The target is large ribosomal subunit protein eL27: MGKFMKPGKVVLVLAGRYSGRKAVIVKNIDDGTSDRPYSHALVAGIDRYPRKVTAAMGKKKIAKRSKIKSFVKVYNYNHLMPTRYSVDIPLDKTVVNKDVFRDPALKRKARREAKVKFEERYKTGKNKWFFQKLRF

The starting binder is a nanobody, numbered sequentially rather than by an antibody scheme: EVQLVESGGGLVQAGGSLRLFCAASGFTFRDAIDAWLRQAPGKRREWVALIDDDGDIYYAKSVKDRFTISRDNAKNTVSLQMNSLKPEDTAIYFCAKLYFRGGYLTLSWGQGTQVTVSS

Computed backbone of the complex, before any changes:
């Protein structure tokens, strides 16, 4: 079970508010904890995906379309469908961790960290498939 | 686009067994992930068994050692053997295929098959 839920793994959220969104594993907890006695993981994901941009667009339009809304959340493994893909987006683990859910201000900072790092990666053109909506 | 059709569901007594089948139309996806998901009434959808593109198999803890997933890439079919069934296993079961095509990560699943386990 937990062999494929490593940090950096891209997963698909199957349940809840963010169903259908892609996320990256930040921390896997294979054996559970006392308050969550099941395998679970902290993820950072994309709530609102960036819009397509072209070389013909002006700098201002590209910046506006490149914005990302992120989320951070803890999921039971059974609500995360793993993919074969990984990303190496460096999230600061002192900012993005499980303790942030105790304090709304810390949670906002964690979402901000994920947003900034996702937007930086998107602008490089790397990992394009991660920044595309799931196709049905 | 892949079309998936589930079959084999039904009513069974607790402790009994069922075998579910999933047929995919046409195209073989050797680098796909195949999964069985389920959704009980009023509950969230969850995966229960999964085969990745390397053939590694994973089970949800609640079904481990009772359910067996298998895949026949030549026939484009996936099956789920369900033994020692419990009332908690009552759900609509869906097969799903996650694959990368034309630059897009794509998820396909069927309409589902009902499994009801009576006590």
């Amino acid at each position: 079970m937990g062999k494929f839920m490593k940090p950096g793994k891209v997963v698909l959220v199957l349940a809840g508010r963010y169903s259908g969104r892609k996320a990256v594993i930040v921390k896997n907890i294979d054996d559970g904890t006392s308050d969550r006695p099941y395998s679970h993981a902290l993820v950072a994901g994309i709530d609102r995906y960036p819009r397509k941009v072209t070389a013909a667009m002006g700098k201002k339009k590209i910046a506006k379309r490149s914005k990302i809304k992120s989320f951070v959340k803890v999921y039971n493994y059974n609500h995360l469908m793993p993919t074969r893909y990984s990303v190496d987006i460096p999230l600061d683990k002192t900012v993005v961790n499980k303790d942030v859910f105790r304090d709304p201000a810390l949670k906002r900072k964690a979402r901000r960290e994920a947003k900034v790092k996702f937007e930086e990666r998107y602008k490089t053109g790397k990992n394009k498939w991660f920044f595309q909506k799931l196709r049905f | 686009e892949v079309q998936l059709v589930e079959s084999g569901g039904g009513l069974v007594q607790a402790g009994g067994s069922l075998r579910l089948f999933c047929a995919a139309s046409g195209f073989t996806f050797r680098d796909a992930i195949d999964a069985w998901l389920r959704q009980a009434p009023g509950k969230r959808r969850e995966w229960v068994a999964l085969i990745d593109d390397d053939g590694d198999i994973y089970y949800a803890k609640s079904v481990k050692d009772r359910f067996t997933i298998s895949r026949d890439n030549a026939k484009n079919t996936v099956s789920l053997q369900m033994n020692s069934l419990k009332p908690e296993d009552t759900a609509i079961y869906f097969c799903a295929k996650l694959y990368f095509r034309g630059g897009y990560l794509t998820l396909s699943w069927g309409q589902g098959t009902q499994v009801t386990v009576s006590s």

All structures and binding outcomes here are computed predictions, not laboratory measurements.

## Trial 1: Y59V/L105V

The binder's Tyr59 in CDR2 grazes target Met1, while Leu105 in CDR3 rests on target Leu134 and pairs backbones with Arg135. Which way does Y59V/L105V shift affinity?

Sharply downward, by prediction. The model cannot place this variant reliably. Valine may be too short to reach Leu134, but either mutation could be responsible.

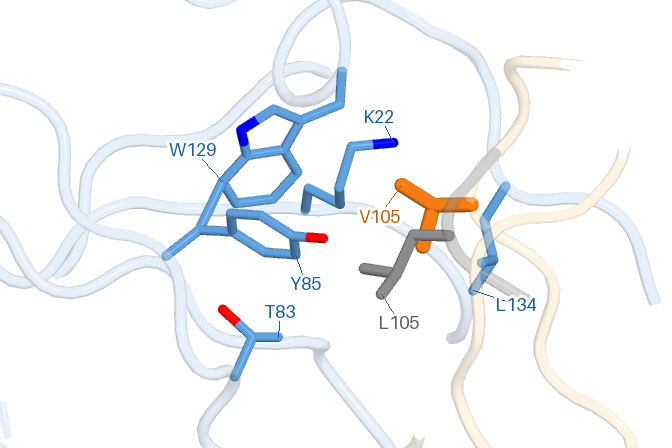
L105V is shown with the old side chain gray, the new one orange, and target Lys22, Thr83, Tyr85, Trp129 and Leu134 blue. In every panel, a dashed line is a polar contact in that particular model; the text follows the consensus of the predictions, so the two can differ.

## Trial 2: F100Y/G103R

In CDR3, Phe100 lies against target Trp129, and Gly103 brushes target Gln132. Would the binder bind better or worse after F100Y/G103R?

Far worse, the prediction says, and no dependable bound structure emerges. The added hydroxyl may fit poorly, or the arginine may be repelled by this basic target.

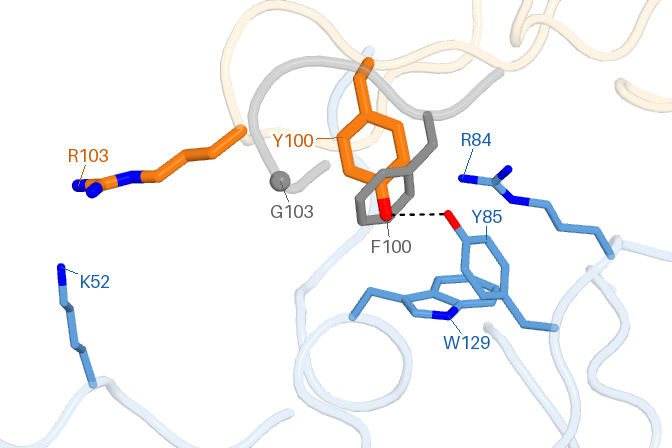
F100Y/G103R is shown with target Lys52, Arg84, Tyr85 and Trp129.

## Trial 3: L50F/D53T

In CDR2, Leu50 touches target Pro82, and Asp53 forms a salt bridge with target Arg84. Is L50F/D53T likely to make the binder stickier?

No, it is predicted to be less sticky. Its placement is uncertain, so crowding at Pro82 and the loss of negative charge near Arg84 are only possible explanations.

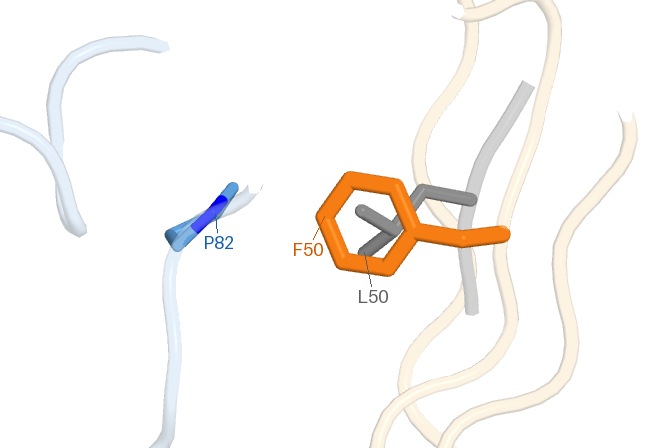
L50F is shown with target Pro82.

## Trial 4: Y104K

Tyr104 in CDR3 lies along target Gln132 and Arg135. Does Y104K send binding up, down, or leave it flat?

Predicted binding goes far down. No convincing complex is found, but a positive lysine would plausibly be unwelcome beside Arg135.

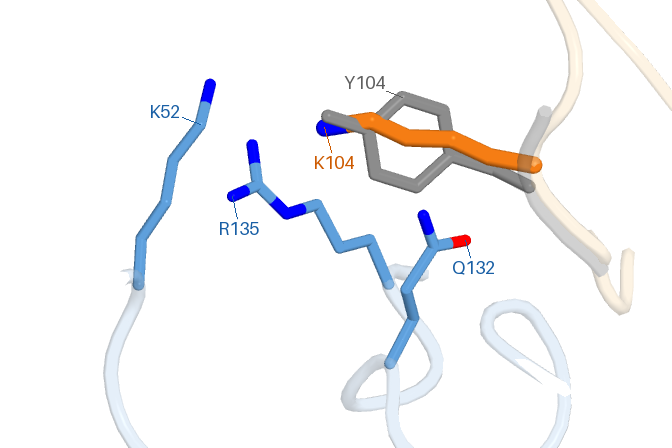
Y104K is shown with target Lys52, Gln132 and Arg135.

## Trial 5: D53E/D56N

The starting binder is still the best design so far. Its Asp53 makes the salt bridge to target Arg84, while Asp56, also in CDR2, has no lasting target contact. In which direction does D53E/D56N move affinity?

Upward, by a large predicted margin, and both mutations are carried forward. Glu53 rests against Arg84 without the salt bridge, Asn56 remains unengaged, and binder Leu37 loses target Leu14. These contacts do not explain the gain, and neither mutation can be credited alone.

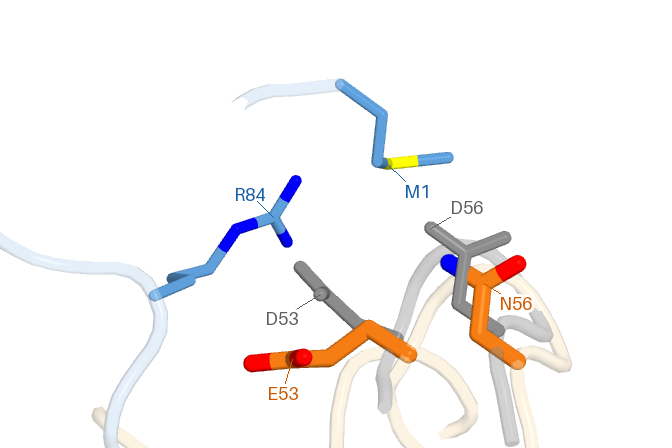
D53E/D56N is shown with target Met1 and Arg84.

## Trial 6: F100M

In the best design so far, Phe100 in CDR3 touches target Tyr85 and Trp129. Is binding better or worse after F100M?

Better, as modelled, so Met100 is kept. It meets the same aromatic residues, and its flexible, nonpolar chain may settle against them more easily than a rigid ring.

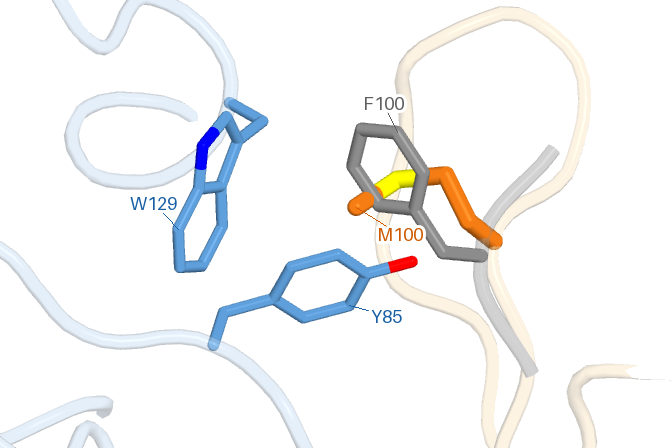
F100M is shown with target Tyr85 and Trp129.

## Trial 7: Y104L

The binder's Tyr104 contacts target Gln132 and Arg135, and now also hydrogen-bonds to the latter. Should Y104L make the binder stickier?

No, predicted binding is about the same, and Tyr104 stays. Leucine keeps both partners without the hydrogen bond. Taken with Y104K, this suggests that uncharged bulk matters more here than the hydroxyl.

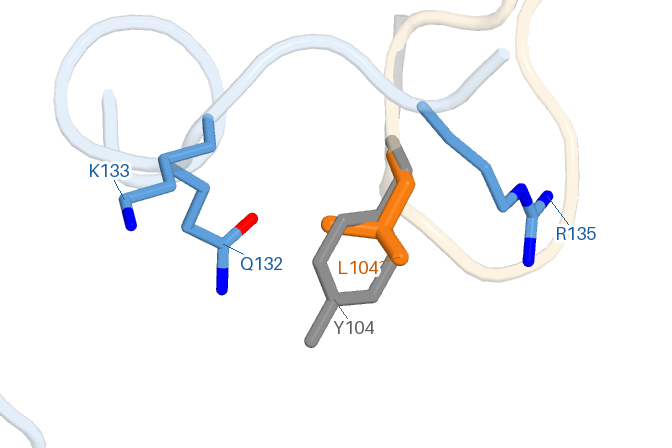
Y104L is shown with target Gln132, Lys133 and Arg135.

## Trial 8: L105D

Leu105 in CDR3 sits against target Lys22 and Leu134, with a backbone hydrogen bond to Arg135. Up, down, or flat: what does L105D do to binding?

Down, in the prediction. Asp105 keeps the backbone bond and gains a salt bridge to Lys22 and a hydrogen bond to target Tyr85. However, it leaves Leu134, and binder Met100 loses target Trp129. The polar gains apparently do not repay the lost nonpolar contact.

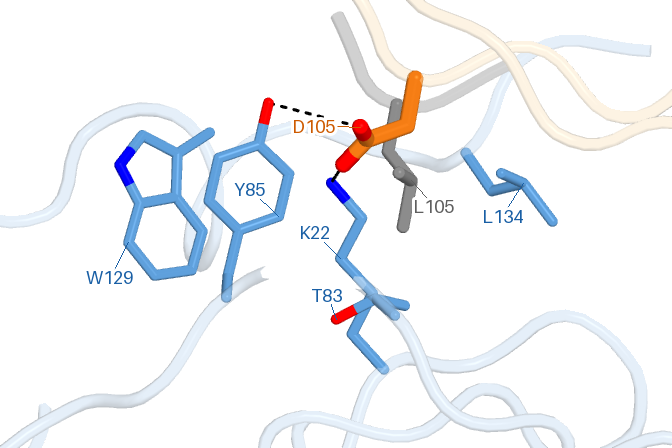
L105D is shown with target Lys22, Tyr85, Trp129 and Leu134.

## Trial 9: L50M

Leu50 in CDR2 leans on target Pro82. Which way would affinity move with L50M?

Neither way; it is expected to be about unchanged, and Leu50 stays. Methionine keeps Pro82 and also reaches target Phe4, so either aliphatic side chain seems adequate.

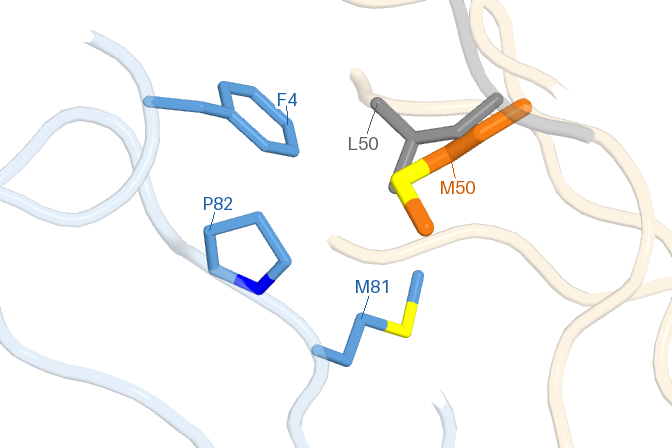
L50M is shown with target Phe4, Met81 and Pro82.

## Trial 10: L98F

Leu98 in CDR3 nestles against target Met81 and Thr83. Would L98F bind better or worse?

Far worse, by prediction. Phe98 keeps those partners and adds target Leu12 and Leu134. Touching more need not mean fitting better, and the ring may be too bulky for this site.

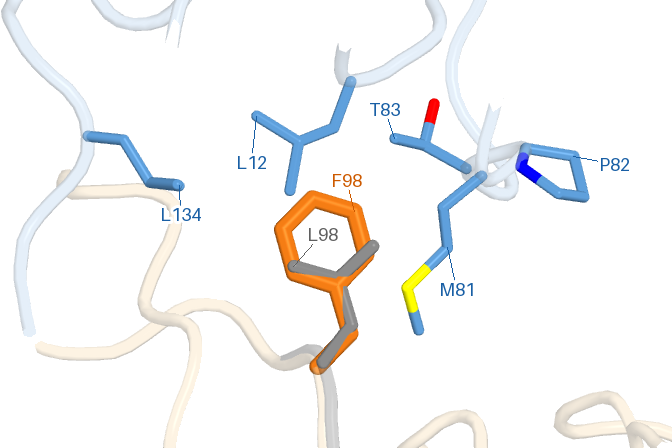
L98F is shown with target Leu12, Met81, Thr83 and Leu134.

## Trial 11: I33D/L107Y

Ile33 in CDR1 touches target Thr83. Leu107 in CDR3 contacts target Met81 and Leu134 and pairs backbones with Arg135. Is I33D/L107Y likely to be stickier?

No, weaker binding is predicted. Asp33 trades Thr83 for target Arg84, hydrogen-bonding to its backbone, while Tyr107 adds target Phe136. Binder Glu46 and Trp47 gain contacts too, but binder Asp31 loses its salt bridge to Arg84 and Leu98 loses Met81. This rearrangement may cost more than it returns, though neither mutation can be singled out.

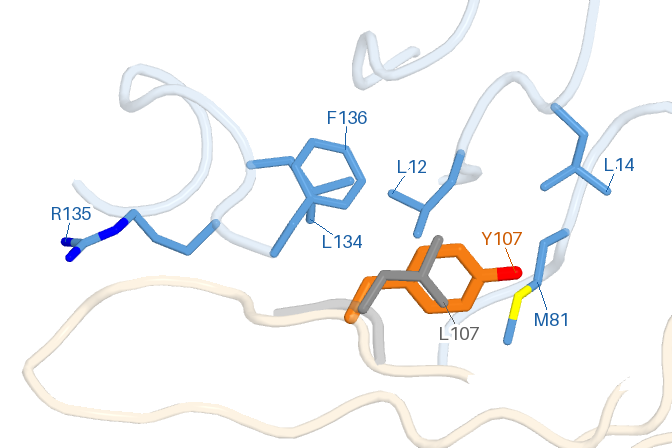
L107Y is shown with target Met81, Leu134, Arg135 and Phe136.

## Trial 12: G103H

Gly103 in CDR3 only skims target Trp129 and Gln132. Is binding up, down, or flat with G103H?

Flat, as computed, so Gly103 remains. Histidine makes the same glancing contact, suggesting a position at the edge of the interface.

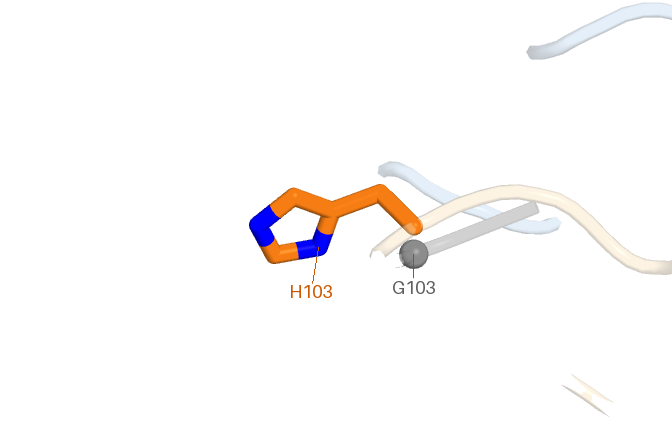
G103H is shown with no target residue near enough to draw.

## Trial 13: L98I

The binder's Leu98 still meets target Met81 and Thr83. In which direction does L98I shift affinity?

Downward, the model predicts. Ile98 keeps Met81 but exchanges Thr83 for target Leu12. Binder Leu107 loses Met81, although binder Ala35 gains it and Leu105 reaches target Tyr85. Branching closer to the backbone may disturb the local fit.

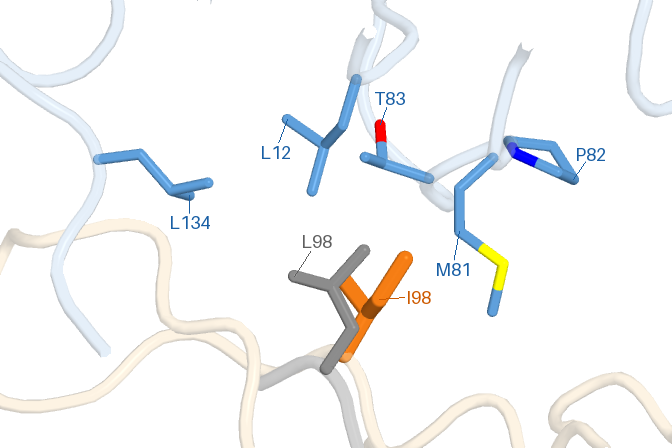
L98I is shown with target Leu12, Met81, Pro82 and Thr83.

## Trial 14: L50D

Leu50 in CDR2 covers the nonpolar ring of target Pro82. Does the binder fare better or worse with L50D?

Predicted binding is far worse, with no trustworthy structure to inspect. Since methionine is tolerated, the likely problem is burying a charge against a nonpolar surface.

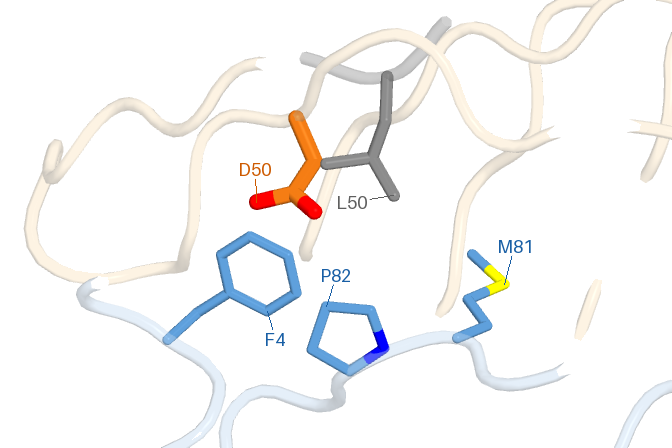
L50D is shown with target Phe4, Met81 and Pro82.

## Trial 15: L98N

Leu98 in CDR3 presents a nonpolar side chain to target Met81 and Thr83. Is L98N likely to make the binder stickier?

Yes, it is predicted to be stickier and becomes the best design so far. Asn98 keeps both partners, adds target Leu12 and hydrogen-bonds to the backbone of target Pro82. Binder Asp31 and Ile33 settle against target Arg84, and Leu37 regains target Leu14. Asparagine probably suits the site because it resembles leucine in shape while offering a bond that the leucine, isoleucine and phenylalanine side chains cannot.

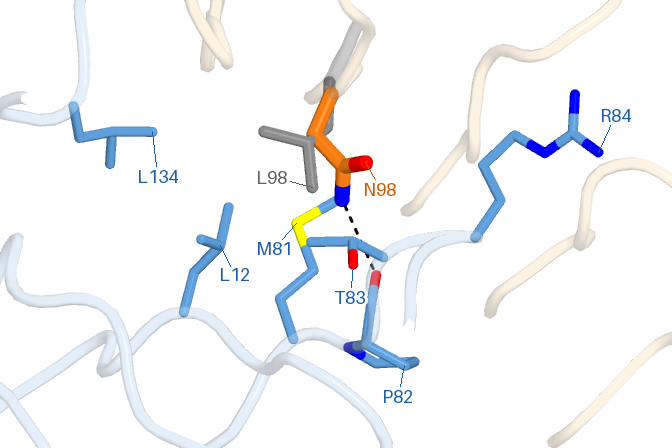
L98N is shown with target Leu12, Met81, Pro82 and Thr83.

## Trial 16: D31N

Asp31 in CDR1 lies against target Arg84 and forms a salt bridge with it. Up, down, or flat: how does D31N affect binding?

Flat, by prediction, and Asp31 stays. Asn31 keeps the contact without the salt bridge, which suggests that this charge pairing contributes little.

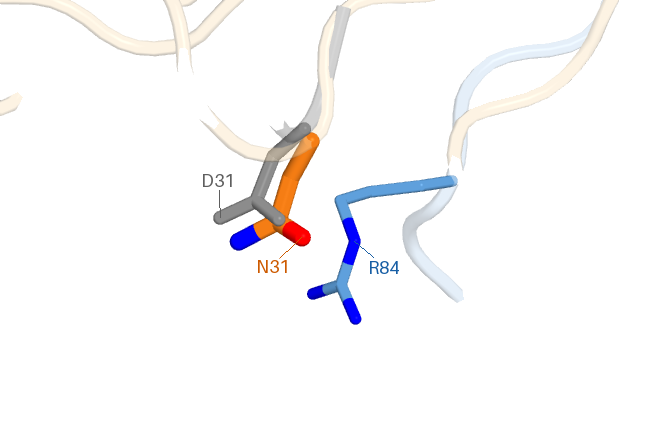
D31N is shown with target Arg84.

## Trial 17: A96L/T106L

In CDR3, Ala96 just reaches target Met81, and Thr106 rests on target Arg135. Which way does A96L/T106L push affinity?

Steeply downward, in the model. Leu96 presses against Met81 and Leu106 keeps Arg135, but binder Asn98 and Leu107 lose Met81, and Trp47 loses target Tyr77. Leu96 may displace its neighbours, although its effect cannot be separated from that of Leu106.

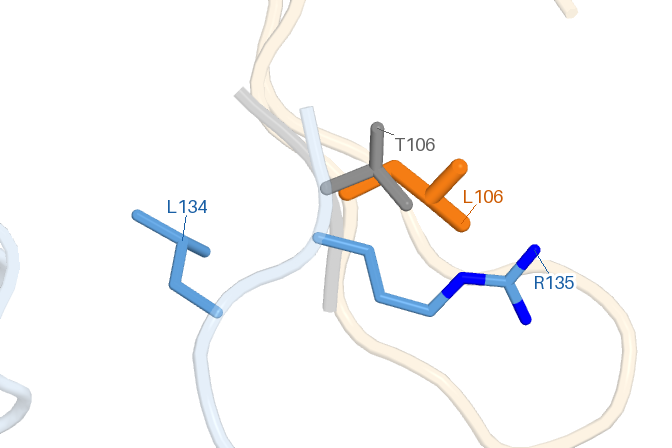
T106L is shown with target Leu134 and Arg135.

## What the target wants

The best design overall carries D53E/D56N/L98N/F100M and is predicted to bind far better than the start: EVQLVESGGGLVQAGGSLRLFCAASGFTFRDAIDAWLRQAPGKRREWVALIDEDGNIYYAKSVKDRFTISRDNAKNTVSLQMNSLKPEDTAIYFCAKNYMRGGYLTLSWGQGTQVTVSS

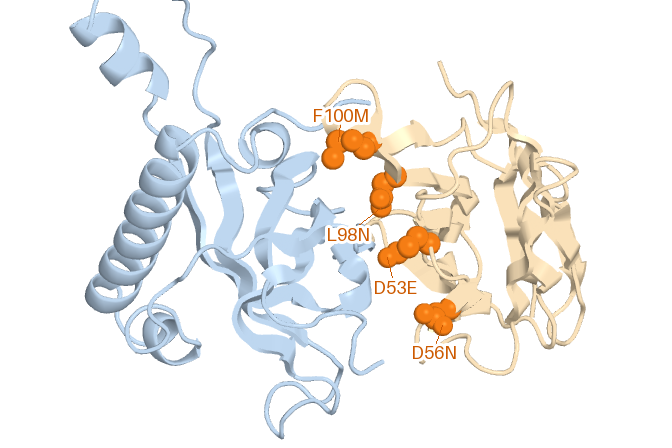
The final complex is shown with the target pale blue, the binder pale orange and the mutated side chains as orange spheres.

In this confidently modelled interface, binder framework residues Arg45 and Trp47 hydrogen-bond to the target backbone, the first at Leu14 and the second at Tyr77, Asn78 and Leu80. In CDR3, Leu105 and Leu107 pair backbones with target Arg135 and cover the nonpolar surface around Leu134.

Around these anchors, the predictions favor a compact hydrogen-bonding asparagine at binder position 98, flexible methionine at 100, leucine at 105, leucine or methionine at 50, and tyrosine or leucine at 104. They also favor Glu53 and Asn56, tested only together.

They disfavor aspartate at 50 or 105, lysine at 104, and phenylalanine or isoleucine at 98, with less certain evidence against added bulk at 96. Overall, they reward a close fit and a satisfied target backbone more consistently than extra contacts or salt bridges.